Biochemist: A tryptophan sits in a loop at the binding site of our target, a GRAM domain-containing protein from Shewanella mangrovi, amid mostly hydrophobic neighbors.

The target sequence is: MNMELRDGEKIVKEGPANLQRGIEAVGGKLFLTTQRLVFTSHKFNVQTGSTNIEVKNIQSCQPRWTKFLGVIPLIPNSLAVLATDGKEYCFVLYGREKWAAEIEAQKNA

The starting design, a helical minibinder, is: SMNLTIREQRALARIIKFLLQNPDLTREDLDRLEGILDELLADVEDKLEGAEDGEEEDELRRIRESIIDLIDFVKERKSQ

Predicted structure:
């Protein structure tokens, strides 16, 4: 499932991800573009739209443990993206260090 | 014992399966996931022992098979 790009927007990195929503996790794909970080769910019946975070609004990325039900630690494979509005988005990723480095690069471009 | 519901057991197996598709997991990650799968297997077997209805039993057996396959996958991966 591909995302719609804006004029001049290019995909820099994409890959499988889960987005943590409280005690549940939603499977999908994470896209980093020259303008934003976008998560899209695999489920078609989840019509609340994709999660969009402008790269200029990303304050920091921090490593986190991936936890089941918020309490059972699995492995340290999550990345928390803190937005400037105070919201935190926690993604379960393959290669979180590369994701963090590329997000930082786009923030500063 | 984890004492999870059947829905939670299925969800945990599913997230661990997602994690195991990452080719770059460390040996420590694999050891930890194997330990969690062992505990999950025990939890499912406890519920199977008490299952009163055939549909519930069938679902638990499918979950158990998935967990066993994941444990075998982890062991195979650790031997390489």
């Amino acid at each position: 499932m591909n995302m719609e790009l804006r004029d001049g927007e290019k995909i820099v990195k994409e890959g499988p991800a889960n987005l943590q929503r409280g005690i549940e996790a939603v499977g999908g794909k994470l896209f980093l573009t020259t303008q934003r970080l976008v998560f899209t769910s695999h489920k078609f019946n989840v019509q609340t739209g994709s999660t969009n975070i402008e790269v200029k609004n990303i304050q920091s990325c921090q490593p986190r443990w991936t936890k089941f039900l918020g309490v059972i630690p699995l492995i340290p494979n999550s990345l928390a993206v803190l937005a400037t509005d105070g919201k935190e988005y926690c993604f379960v990723l393959y290669g979180r260090e590369k994701w963090a480095a590329e997000i930082e690069a786009q923030k500063n471009a | 014992s984890m004492n999870l519901t059947i829905r939670e057991q299925r969800a945990l197996a599913r997230i661990i399966k997602f994690l195991l598709q990452n080719p770059d997991l460390t040996r420590e990650d694999l050891d930890r996931l194997e330990g969690i799968l062992d505990e999950l297997l025990a939890d499912v077997e406890d519920k199977l022992e008490g299952a009163e209805d055939g549909e519930e039993e069938d679902e638990l057996r499918r979950i158990r098979e998935s967990i066993i396959d994941l444990i075998d996958f982890v062991k195979e991966r650790k031997s390489q």

How do they meet?

Structural biologist: Every structure and binding change here is a computer prediction, not a measurement. The binder's first helix runs from the target's Phe68 and Leu69, past Leu74, to a patch around Tyr94. Its second helix lies against the target's Leu74, Ile75 and that tryptophan, Trp65.

Biochemist: What happens with E8N and F18W in the first helix, plus L33F in the second?

Structural biologist: That variant is expected to be a much weaker binder. Originally, the binder's Glu8 rests on the target's Phe68 and Leu69, Phe18 on the Tyr94 patch, and Leu33 on Ile75. Afterward, the binder cannot be placed reliably, so no single substitution can be blamed. The starting design remains the running best.

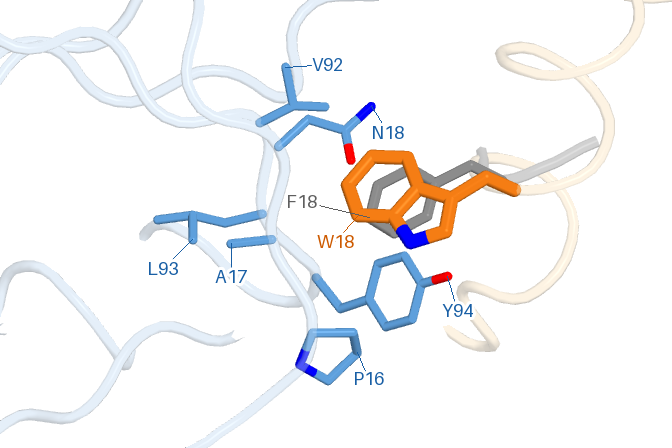
F18W is overlaid on the earlier pose near the target's Pro16, Asn18, Val92 and Tyr94, with the old side chain gray, the new one orange and target residues blue. Here and below, any dashes link polar atoms that lie close in one sampled model; the discussion ignores those that don't recur across predictions.

Biochemist: And L12M, in the first helix?

Structural biologist: It is predicted to diminish binding and is dropped. The binder's Leu12 touches the target's Phe68 and Leu74. The longer methionine keeps Phe68 but trades Leu74 for Ile72, and the binder's Arg32 also loses its packing against Leu74. Less cover on that leucine might be the cost in this setting.

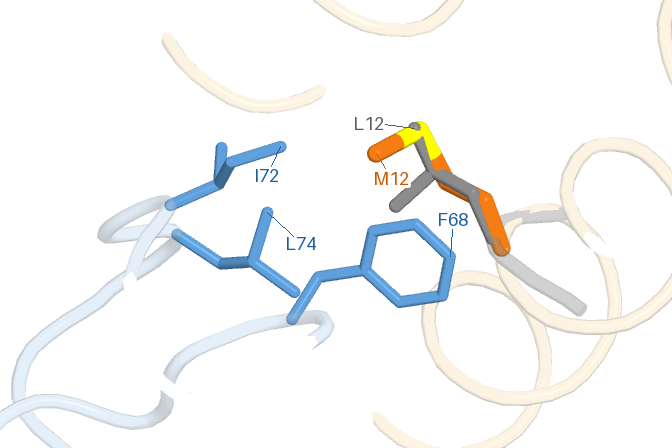
L12M is shown with the target's Phe68, Ile72 and Leu74.

Biochemist: How about A11H, Q21R and R32Y together?

Structural biologist: The combination is computed to be strongly unfavorable. Histidine keeps alanine's contact with the target's Phe68 and adds Glu24, while position 21 only grazes Tyr94 either way. Tyrosine at 32 packs against Pro73 and Leu74 and hydrogen-bonds to the Pro73 backbone, but gives up arginine's contacts with Trp65 and Ile75. The binder's Glu8 also leaves Phe68, and its Ile15 leaves Leu74. The new contacts apparently don't repay those losses, though we can't apportion the blame.

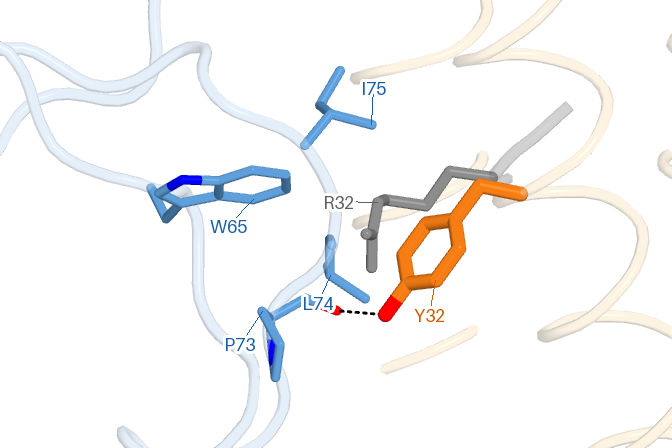
R32Y appears beside the target's Trp65, Pro73, Leu74 and Ile75.

Biochemist: What of D29E in the second helix, with I67V and S79A in the third?

Structural biologist: Predicted binding is essentially unchanged, so the starting design stays. Glutamate keeps aspartate's charge and its contact with the target's Ile75. The binder's positions 67 and 79 have no lasting contact before or after, and its Arg32 slips off Leu74 without an evident net penalty.

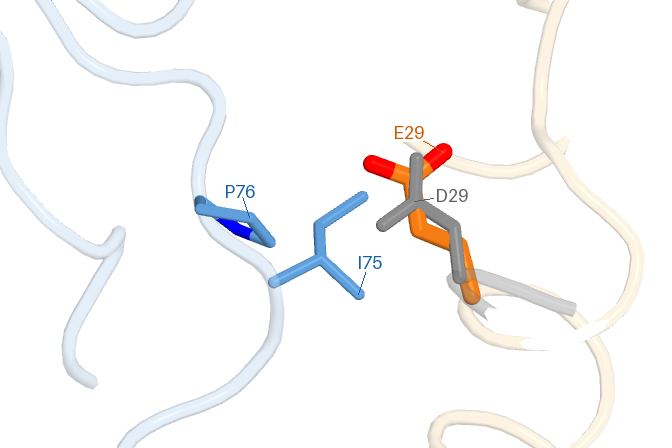
D29E is drawn with the target's Ile75 and Pro76.

Biochemist: And E8M alone?

Structural biologist: It is predicted to diminish binding sharply. The binder's Glu8 lies against the target's Phe68 and Leu69, so a hydrophobic replacement sounds reasonable, yet the methionine variant has no dependable pose. Glutamate may offer a useful mix of carbons for packing and a charged tip for solvent, but the contacts don't settle it.

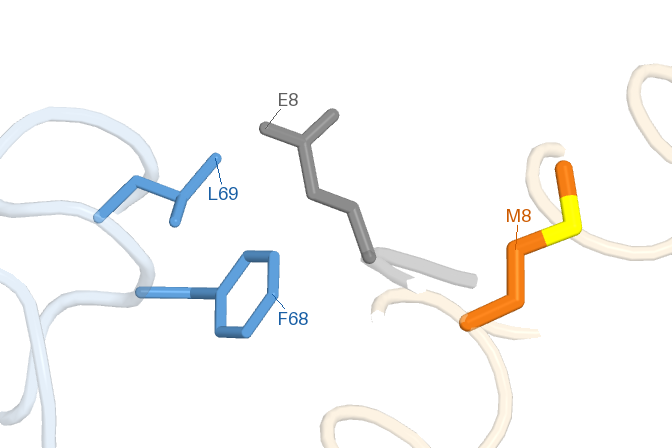
E8M is superimposed on the earlier pose beside the target's Phe68 and Leu69.

Biochemist: What about L12M combined with E56D and V74A, both in the binder's third helix?

Structural biologist: This variant is expected to be a stronger binder and becomes the running best. Met12 again exchanges the target's Leu74 for Ile72 while keeping Phe68, and the binder's Arg32 again loses its packing on Leu74. Neither third-helix position holds a contact with the target, before or after. Since L12M alone was unfavorable, one or both distant substitutions seem to matter, perhaps through the binder's own fold. The interface contacts don't explain the gain.

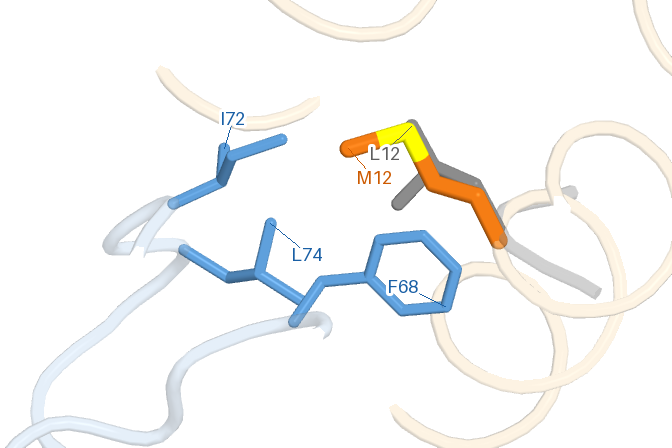
L12M in this variant is shown against the target's Phe68, Ile72 and Leu74.

Biochemist: What if M12L then restores the leucine?

Structural biologist: The change is computed to be about neutral. Leucine returns from the target's Ile72 to Leu74, still touching Phe68. Either flexible or branched hydrophobic packing seems to serve in this background, which suggests methionine did not drive the previous gain. The running best keeps Met12, Asp56 and Ala74.

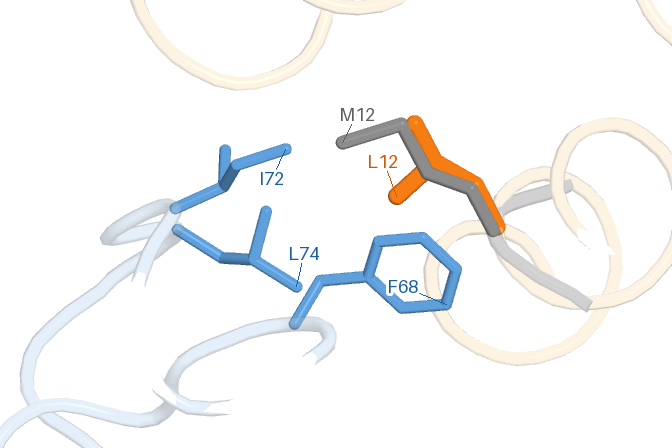
M12L is pictured with the target's Phe68, Ile72 and Leu74.

Biochemist: How does F18L fare, late in the first helix?

Structural biologist: It is expected to be a far weaker binder. The binder's Phe18 spans the target's Pro16, Ala17, Asn18, Val92 and Tyr94, with a backbone hydrogen bond to Tyr94. With leucine, no trustworthy pose emerges. A smaller, nonplanar side chain probably cannot cover that patch as the flat ring does.

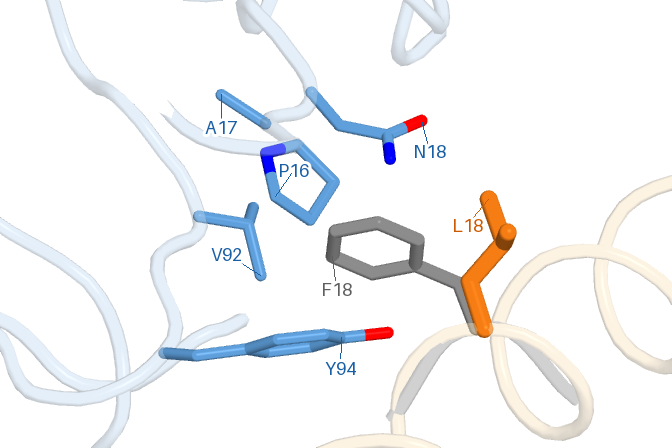
F18L is laid over the earlier pose among the target's Pro16, Ala17, Asn18, Val92 and Tyr94.

Biochemist: And I15T, a helical turn earlier?

Structural biologist: That substitution is computed to be unfavorable. In the running best, the binder's Ile15 packs against the target's Asn18. Threonine only brushes Phe68 and Leu74, and the binder's Glu8 loses Phe68. It is likely too short and polar to fill this largely hydrophobic space.

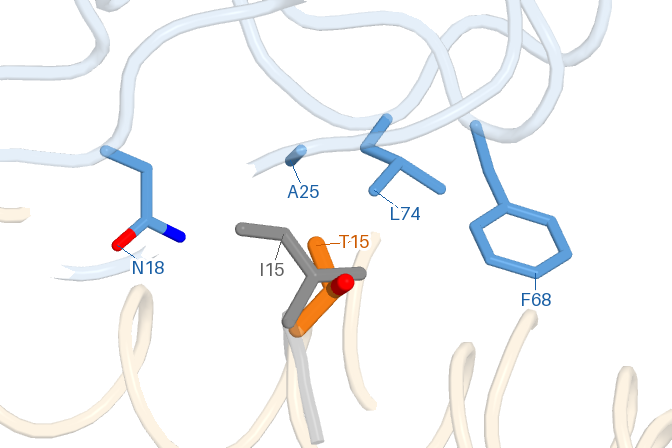
I15T is shown near the target's Asn18, Ala25, Phe68 and Leu74.

Biochemist: What does L4Y do, in the loop before the first helix?

Structural biologist: It is predicted to diminish binding. The binder's Leu4 merely skims the target's Phe68 and Leu69. Tyrosine settles against Leu69 and Ile72, but the binder's Met12 loses Ile72. The ring may simply displace a neighbor, so extra contact at one position need not improve the whole interface.

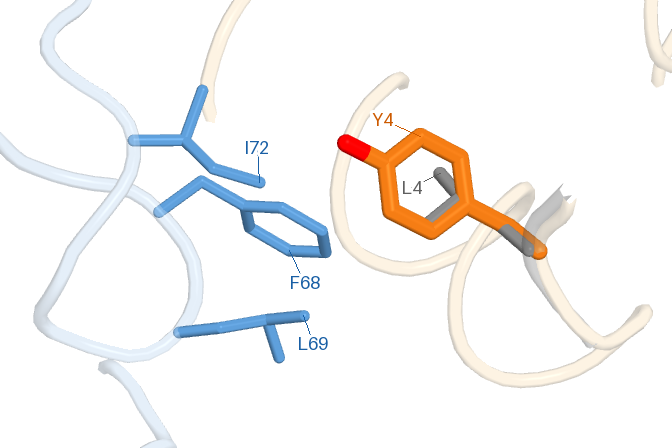
L4Y appears with the target's Phe68, Leu69 and Ile72.

Biochemist: And I15L?

Structural biologist: Binding is predicted to get a boost, and Leu15 joins the running best. Where isoleucine touched the target's Asn18, leucine packs against Leu74. It is the same size but branches farther from the backbone, which generally suits a helix and may aim its methyl groups better. Taken with threonine's result, this suggests the position wants both hydrophobic bulk and the appropriate shape.

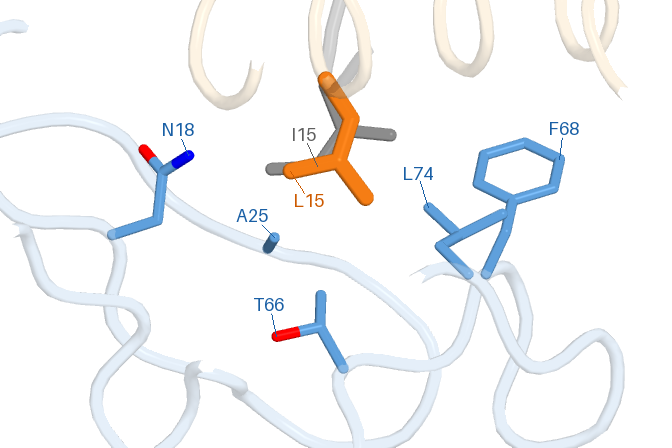
I15L is drawn with the target's Asn18, Thr66, Phe68 and Leu74.

Biochemist: What about L33W, in the second helix?

Structural biologist: The substitution is computed to be highly unfavorable. The binder's Leu33 touches only the target's Ile75, whereas tryptophan also reaches Leu74 and Pro76. Meanwhile the first helix changes partners: Ala11 moves from the target's Phe68 to Glu24, and Leu15 and Leu19 leave Leu74 for Val92 and Asn77, respectively. The large ring seems to push the binder out of register.

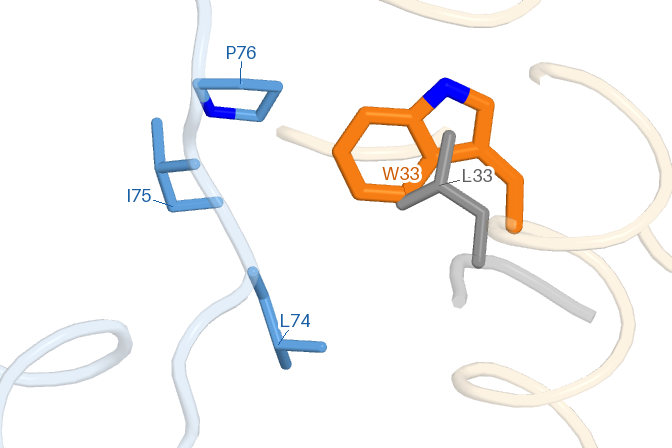
L33W is shown beside the target's Leu74, Ile75 and Pro76.

Biochemist: And its neighbor, with R32P?

Structural biologist: That variant is expected to be a much weaker binder. In the running best, Arg32 lies against the target's Trp65 and hydrogen-bonds to the backbone of Pro73 and Leu74. Arginine suits this spot, with a long stem for packing and a tip that donates hydrogen bonds. Proline has neither and tends to distort helices, which may be why the binder's placement becomes uncertain.

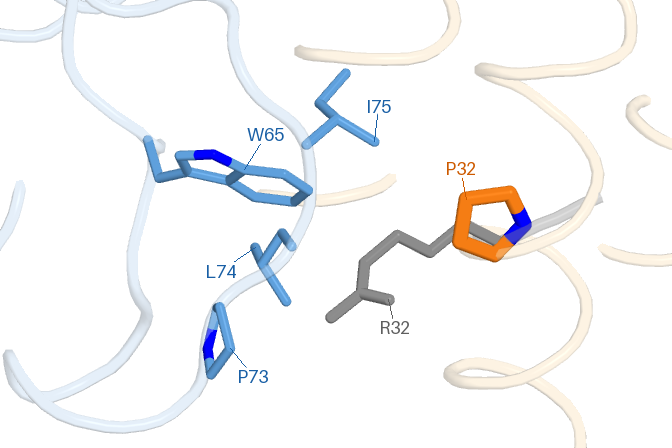
R32P is overlaid on the earlier pose near the target's Trp65, Pro73, Leu74 and Ile75.

Biochemist: What does L33F do by itself?

Structural biologist: It is predicted to diminish binding greatly. Phenylalanine keeps leucine's contact with the target's Ile75 and adds Leu74, but the binder's Arg32 loses its hydrogen bonds to the Pro73 and Leu74 backbone. As with tryptophan, an aromatic ring here appears to gain contact at the expense of its neighbors. Leu33 stays.

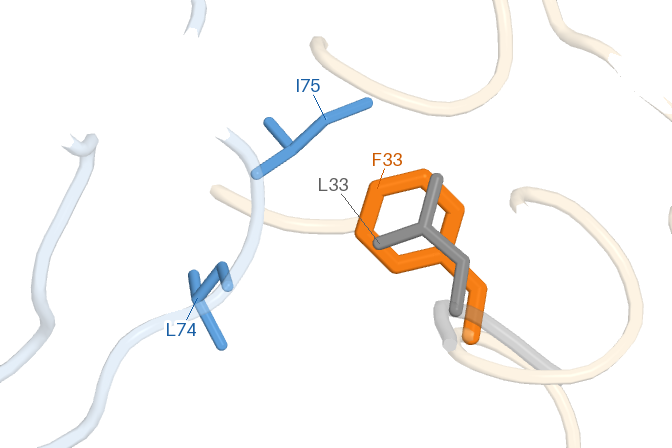
L33F is pictured against the target's Leu74 and Ile75.

Biochemist: How about L19M, in the first helix?

Structural biologist: It is computed to be favorable and is carried forward. Methionine retains leucine's contacts with the target's Leu74 and Ile75 and extends to Thr66. The binder's Leu15 also picks up Asn18, and its Arg32 picks up Ile75. A slender, flexible chain plausibly reaches farther without crowding anything out.

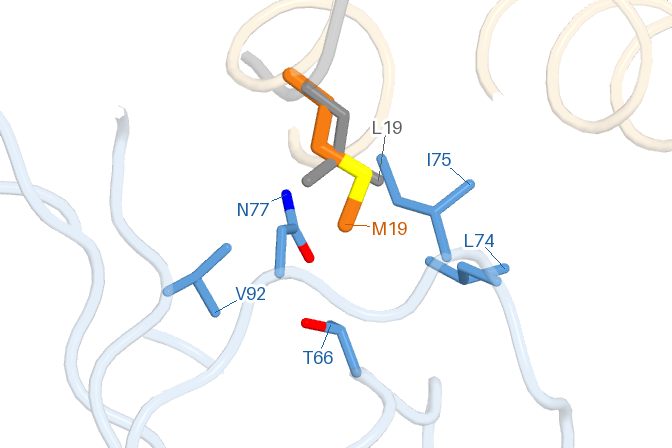
L19M is shown with the target's Thr66, Leu74, Ile75, Asn77 and Val92.

Biochemist: And F18I?

Structural biologist: Expect a far weaker binder. The prediction yields no reliable arrangement to replace the binder's Phe18 packing across the target's Pro16, Ala17, Asn18, Val92 and Tyr94, or its backbone hydrogen bond. Isoleucine echoes leucine here, suggesting that hydrophobicity without the ring is not enough.

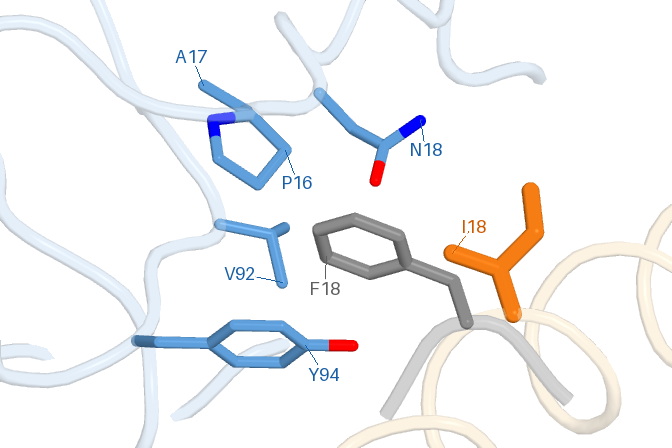
F18I is superimposed on the earlier pose among the target's Pro16, Ala17, Asn18, Val92 and Tyr94.

Biochemist: Which design comes out best overall?

Structural biologist: The one carrying L12M, I15L, L19M, E56D and V74A. It is expected to be a much stronger binder than the start, and its interface is predicted with confidence.

Its sequence is: SMNLTIREQRAMARLIKFMLQNPDLTREDLDRLEGILDELLADVEDKLEGAEDGEDEDELRRIRESIIDLIDFAKERKSQ

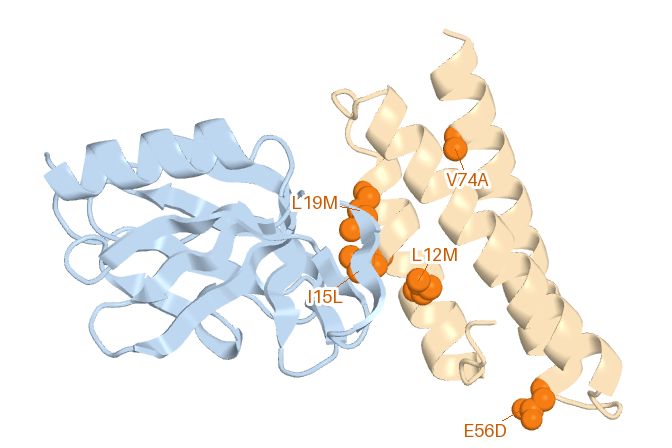
The final complex shows the target in pale blue and the binder in pale orange, with side chains that differ from the start as orange spheres.

Biochemist: So what does this target want from a binder?

Structural biologist: The predictions favor close hydrophobic packing around the target's Leu74 and Ile75, supplied by the binder's Leu15, Met19, Leu33 and Ile36. They favor phenylalanine at binder position 18, covering the Tyr94 patch, and arginine at 32, lying on Trp65 and bonding to the Pro73 and Leu74 backbone. Against the target's Phe68, they support keeping the binder's Glu8, with methionine or leucine at 12 once the third-helix substitutions are present.

They disfavor branched aliphatic replacements at binder position 18, threonine at 15, methionine at 8, proline at 32, tyrosine at 4 and aromatic rings at 33. Added reach appears to help when it preserves the neighboring contacts, and bulk that displaces them is best avoided.